Interviewer: One leucine sits on a strand of the target, between two histidines in the binding site. What protein is this, and what faces it?

Designer: It is an SH3 domain-containing protein from Microbacteriaceae, possibly just one domain, faced by a nanobody. Nothing here is measured: the structures and all changes in binding are a model's predictions.

Interviewer: The target sequence is: MRRATLTHTYQSPTGSPLQLRRGDTVHVGSADHPRPGFEFVLTADGHGWVPTRHLTNDRPAAVIRFAYDTTELDATIGDRITVIVDDPHVGQSWCRTPDGREGWLPRDILG

The starting nanobody, numbered sequentially rather than by an antibody scheme, is: QVQLQESGGGLVQAGGSLRLSCAASGNISSSKPIGWYRQAPGKEREFVAAILRYDETFYADSVKGRFTISRDNAKNTVYLQMNSLKPEDTAVYYCASISLLYWGQGTQVTVSS

How do they meet?

Designer: That leucine, target Leu42, touches the binder's framework Phe47, CDR2 Leu52 and Phe58, and CDR3 Ile98. The histidines are target His27 and His47. Every substitution is in the binder, made on the best design so far, the parent sequence.

Interviewer: What's the likely effect of Ile98→Phe?

Designer: Likely a gain in binding, so this becomes the parent sequence. Both side chains pack on target His27, Leu42 and Thr43, but the broader ring may cover them better. The gain comes even though binder Tyr37 loses its hydrogen bond to His27.

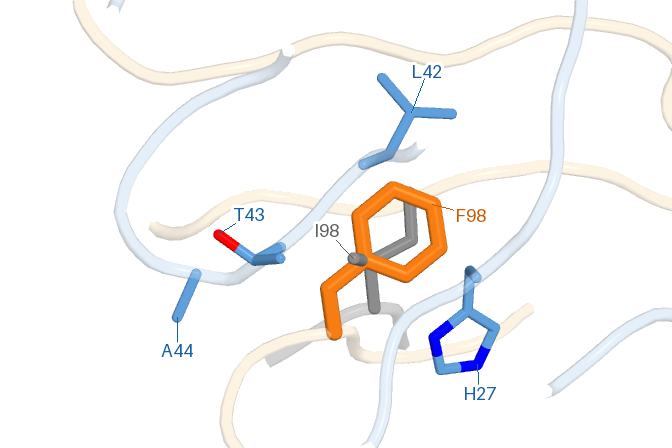
Ile98→Phe beside target His27, Leu42, Thr43 and Ala44, with the old side chain gray, the new orange and target residues blue. Here and below, any dashes link polar atoms that lie close in one sampled model; the text counts only contacts that most of the models share.

Interviewer: Will the target be bound less tightly after Ala50→Trp?

Designer: Yes, less tightly, by prediction. This CDR2 alanine only grazes target Leu42, while tryptophan reaches His27, Val28, Gly29, Phe40, Val41 and Leu42. Binder Tyr37 regains its hydrogen bond to His27 but loses its packing there and its bond to the Val28 backbone, and binder Phe47 leaves Leu42. The newcomer seems to disturb its neighbors.

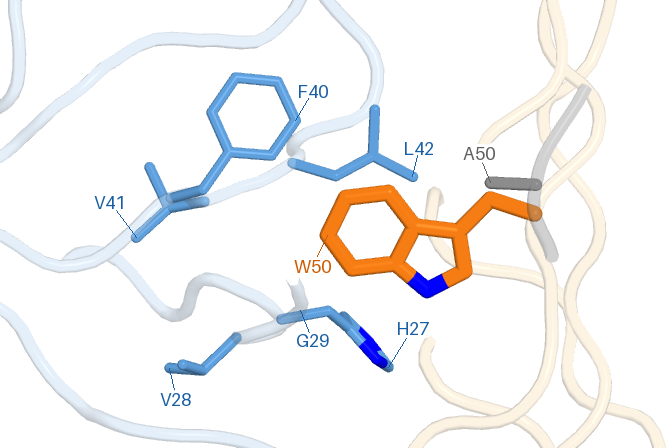
Ala50→Trp with target His27, Val28, Gly29, Phe40, Val41 and Leu42.

Interviewer: Is Phe58→Leu + Tyr59→Leu expected to be affinity-enhancing or affinity-reducing?

Designer: Expected to be strongly reducing, with no reliable binding mode. In CDR2, Phe58 lies against target Ala31, Phe40, Leu42 and His47, whereas Tyr59 just brushes Ser30. Losing the well-packed ring is a plausible cause, but the two changes cannot be separated.

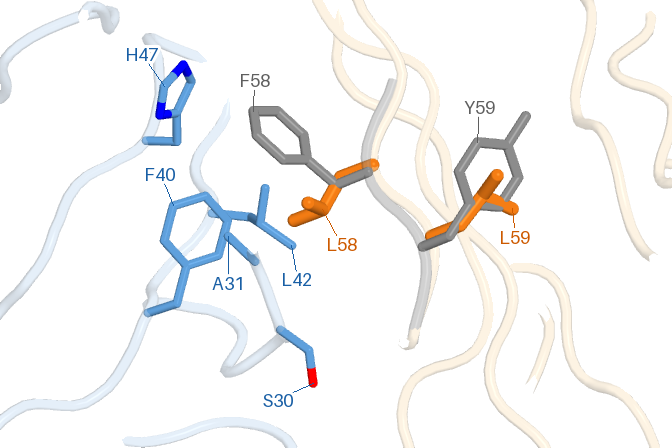
Phe58→Leu + Tyr59→Leu overlaid on the parent pose, with target Ser30, Ala31, Phe40, Leu42 and His47.

Interviewer: What's the likely effect of Glu56→Asp?

Designer: Likely a loss in binding. The CDR2 glutamate hydrogen-bonds to target His47 and packs against it. Aspartate keeps the charge but is one carbon shorter and hardly reaches the histidine, which suggests that length matters.

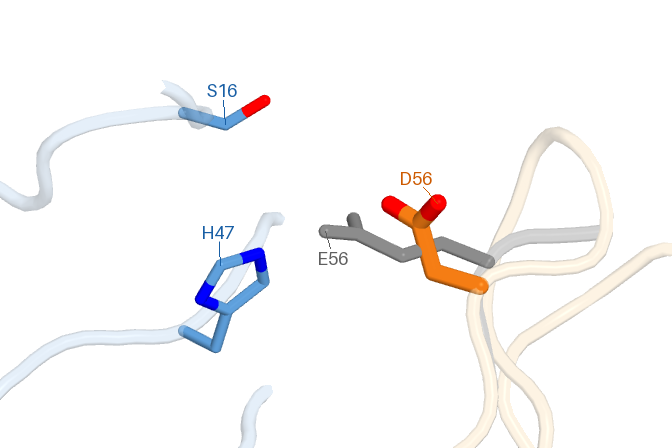
Glu56→Asp with target Ser16 and His47.

Interviewer: Will the target be bound less tightly after Ala50→Thr?

Designer: Yes, the prediction is much less tightly, and the complex cannot be placed with confidence. Alanine's slight contact with target Leu42 doesn't explain so large a drop. Since tryptophan also fares poorly, this position may need to stay small.

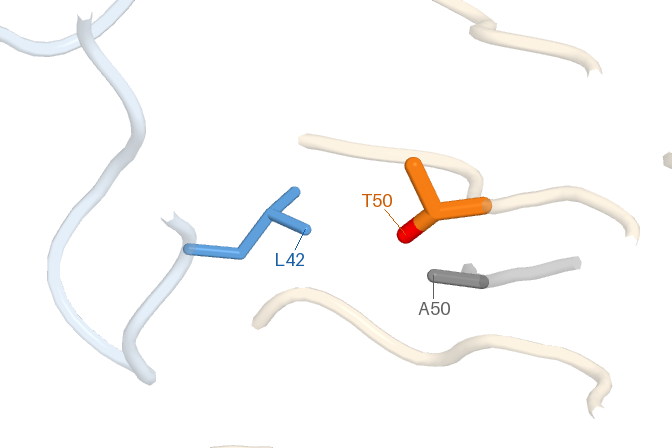
Ala50→Thr with target Leu42.

Interviewer: Is Glu56→Phe expected to be affinity-enhancing or affinity-reducing?

Designer: Expected to be sharply reducing, and no dependable pose emerges. Phenylalanine cannot replace glutamate's hydrogen bond to target His47. Together with the aspartate result, that points to a need for both reach and a polar tip.

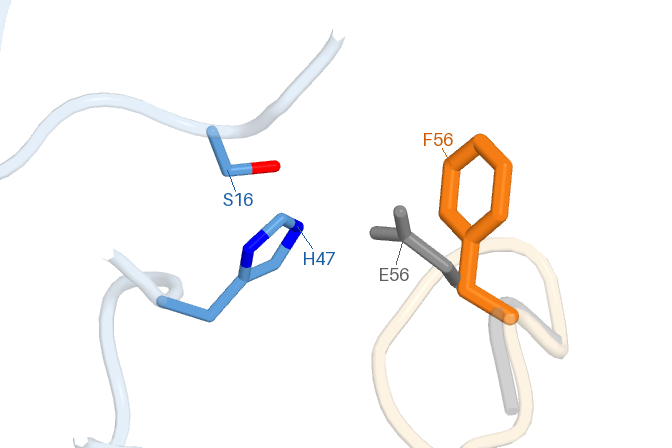
Glu56→Phe overlaid on the parent pose, with target Ser16 and His47.

Interviewer: What's the likely effect of Arg53→Lys?

Designer: Likely no real change, so the parent sequence keeps arginine. Both long, positive side chains let this CDR2 position hydrogen-bond to the backbone of target Asp45. Lysine loses arginine's packing on that residue, apparently at little cost.

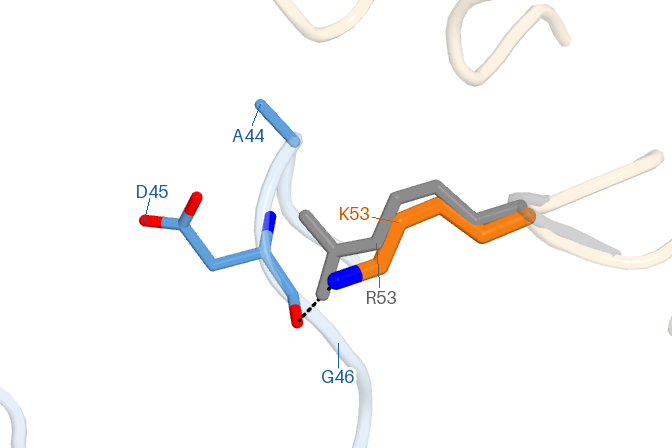
Arg53→Lys with target Ala44, Asp45 and Gly46.

Interviewer: Will the target be bound less tightly after Glu56→Lys + Phe98→Trp?

Designer: Yes, far less tightly in the model, which finds no convincing arrangement. Lysine reverses the charge beside target His47 and cannot accept a hydrogen bond, while tryptophan adds bulk where Phe98 meets target His27, Leu42 and Thr43. Either or both could be responsible.

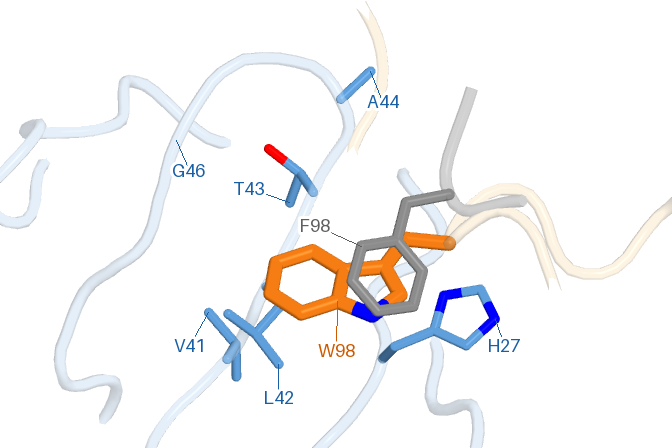
Phe98→Trp overlaid on the parent pose, with target His27, Val41, Leu42, Thr43, Ala44 and Gly46.

Interviewer: Is Arg53→Ala + Leu101→Gln expected to be affinity-enhancing or affinity-reducing?

Designer: Expected to be heavily reducing, with the pose left uncertain. Alanine removes the long side chain at target Asp45, and glutamine replaces a CDR3 leucine that packs on target Thr25. This pairing cannot show which matters more.

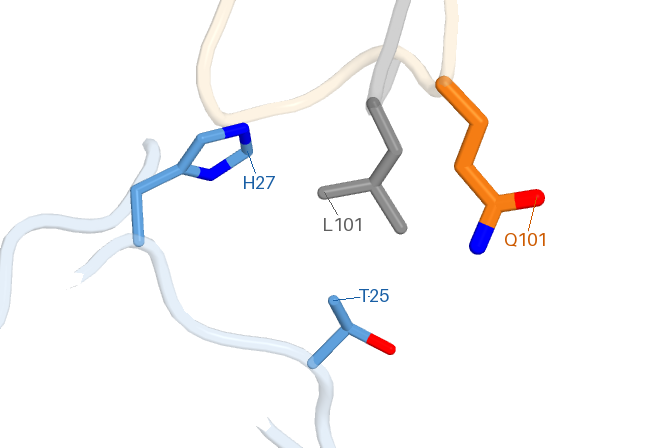
Leu101→Gln overlaid on the parent pose, with target Thr25 and His27.

Interviewer: What's the likely effect of Leu52→Gly?

Designer: Likely a large loss in binding, without a trustworthy pose. Leu52 packs on both Leu42 and His47 of the target. Glycine has no side chain, so it presumably leaves a hole there and may also loosen CDR2.

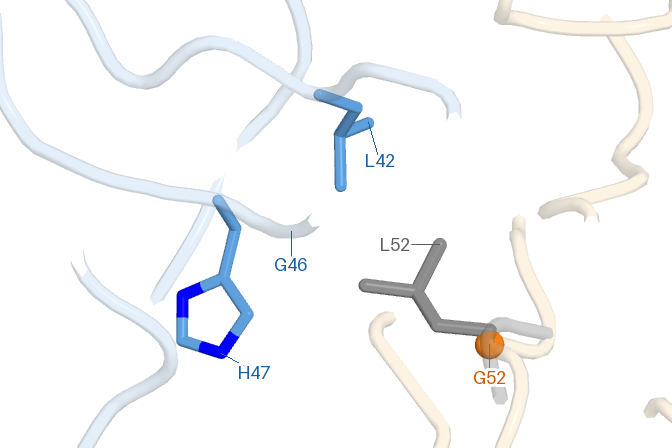
Leu52→Gly overlaid on the parent pose, with target Leu42, Gly46 and His47.

Interviewer: Will the target be bound less tightly after Leu52→Ile?

Designer: Yes, less tightly, as modelled. Isoleucine still touches target His47 but no longer packs on Leu42, and binder Glu56 loses both its hydrogen bond and its packing with His47. Isoleucine branches nearer the backbone, so shape appears to count as well as hydrophobicity.

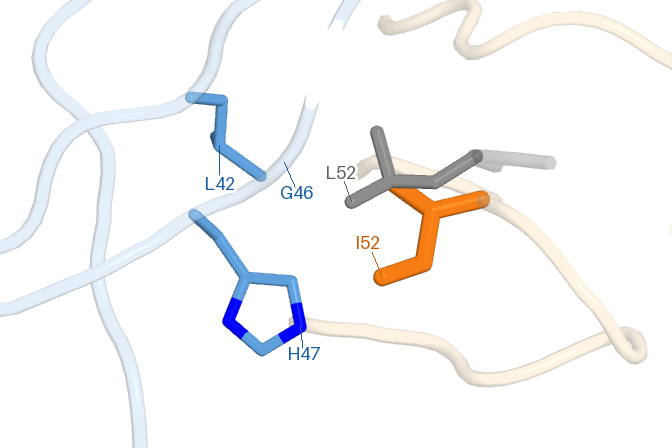
Leu52→Ile with target Leu42, Gly46 and His47.

Interviewer: Is Phe98→Leu expected to be affinity-enhancing or affinity-reducing?

Designer: Expected to be reducing. Leucine keeps target His27 and Leu42 but gives up Thr43. Binder Leu101 picks up His27, and binder Asp61 is no longer close to the like-charged target Asp32, yet neither compensates. Phenylalanine now outdoes both isoleucine and leucine, suggesting that a flat ring suits this patch.

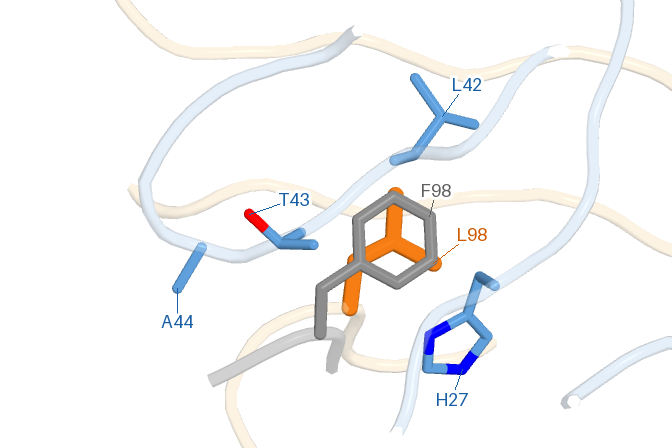
Phe98→Leu with target His27, Leu42, Thr43 and Ala44.

Interviewer: What's the likely effect of Leu100→Ser + Leu101→Asn?

Designer: Likely a gain in binding, and both CDR3 substitutions enter the parent sequence. Position 100 has no lasting target contact either way, Asn101 packs on target Thr25 as leucine does, and binder Tyr37 stops packing on target His27. Those contacts don't explain the gain. Polar residues may suit this edge of the interface, but neither substitution can be credited alone.

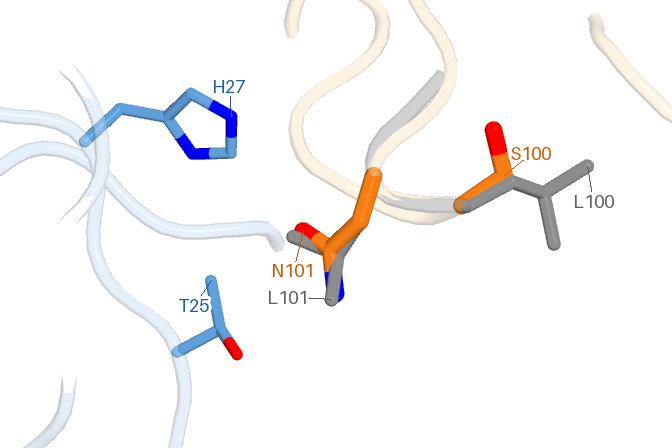
Leu100→Ser + Leu101→Asn with target Thr25 and His27.

Interviewer: Will the target be bound less tightly after Phe58→Trp?

Designer: Yes, it is predicted to be bound far less tightly. Tryptophan keeps target Ala31, Phe40 and His47 but loses Leu42. Binder Asn101 also trades its packing on target Thr25 for a hydrogen bond to His27. The larger ring probably cannot settle where phenylalanine does.

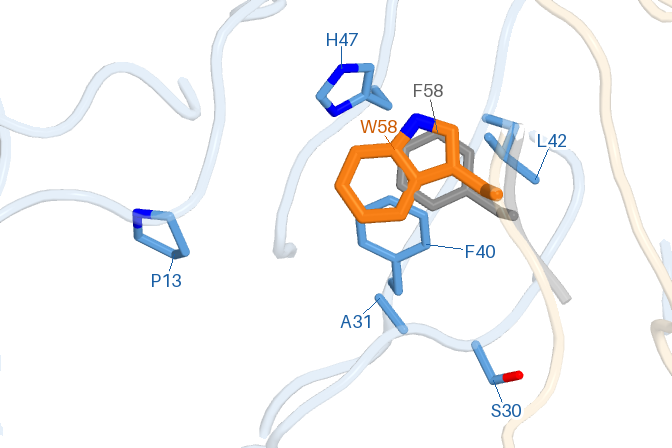
Phe58→Trp with target Pro13, Ser30, Ala31, Phe40, Leu42 and His47.

Interviewer: Is Glu56→Gly + Phe58→Tyr expected to be affinity-enhancing or affinity-reducing?

Designer: Expected to be greatly reducing, and the model settles on no firm pose. Glycine removes the side chain that bonds to target His47, and tyrosine brings a hydroxyl to the largely nonpolar patch around target Phe40 and Leu42. Other changes at position 56 are costly on their own, so tyrosine's share is unknown.

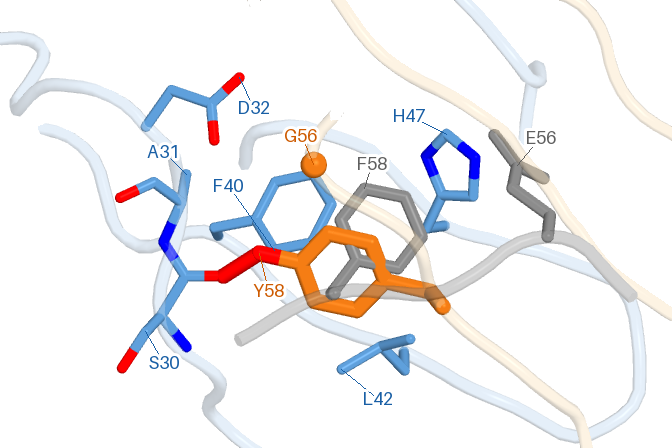
Glu56→Gly + Phe58→Tyr overlaid on the parent pose, with target Ser30, Ala31, Asp32, Phe40, Leu42 and His47.

Interviewer: What's the likely effect of Pro33→Glu + Tyr59→Glu?

Designer: Likely a large loss in binding, with the nanobody docking differently. Pro33 in CDR1 rests on target Ala44, whereas Glu33 lands on Ser30 and Phe40, near the like charge of Asp32. Glu59 loses tyrosine's light touch on Ser30. Added negative charge may suit this acidic site poorly, though neither change is isolated.

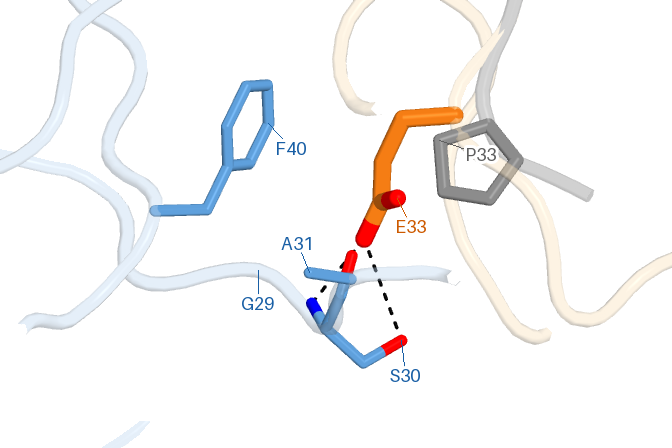
Pro33→Glu with the parent overlaid on the variant's pose, showing target Gly29, Ser30, Ala31 and Phe40.

Interviewer: Will the target be bound less tightly after Arg53→Gln + Ser97→Phe?

Designer: Yes, much less tightly by prediction, with no credible docking. In this parent sequence Arg53 only skims target Ala44 and Asp45, and CDR3 Ser97 only skims His27. Such faint contacts don't explain the drop. Lost charge or crowding by the new ring might.

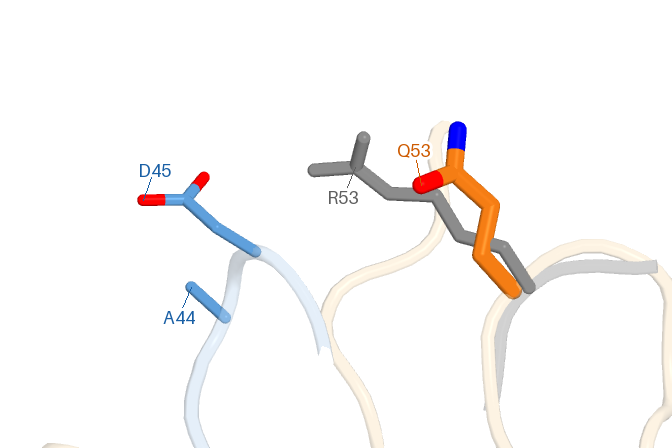
Arg53→Gln overlaid on the parent pose, with target Ala44 and Asp45.

Interviewer: Which design comes out best overall?

Designer: The one carrying Ile98→Phe + Leu100→Ser + Leu101→Asn. It is predicted to bind far better than the start, with a confidently modelled interface. Its sequence is: QVQLQESGGGLVQAGGSLRLSCAASGNISSSKPIGWYRQAPGKEREFVAAILRYDETFYADSVKGRFTISRDNAKNTVYLQMNSLKPEDTAVYYCASFSSNYWGQGTQVTVSS

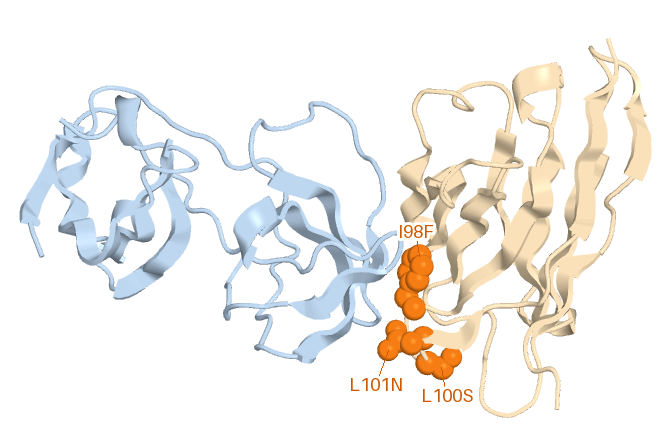
The final complex, with the target pale blue, the binder pale orange and side chains that differ from the start as orange spheres.

Interviewer: What does this target want from a binder?

Designer: The predictions favor closely fitted hydrophobic side chains around target Leu42: leucine at binder position 52 and phenylalanine at 58 and 98, alongside framework Phe47. They favor glutamate at 56, long enough to hydrogen-bond to target His47, and a small alanine at 50. Arginine and lysine serve about equally at 53, and the polar pair Ser100 and Asn101 is preferred to two leucines.

The framework contributes too, although these positions are never varied. Binder Tyr37 bonds to the target's Val28 backbone and joins Arg45 and Trp103 on target Pro60, while binder Lys64 forms a salt bridge with target Asp32.

The predictions argue against enlarging positions 50 or 58, shortening Glu56 or removing its polar tip, and swapping Leu52 even for its isomer. Around target Leu42, they favor shape that fits over extra bulk.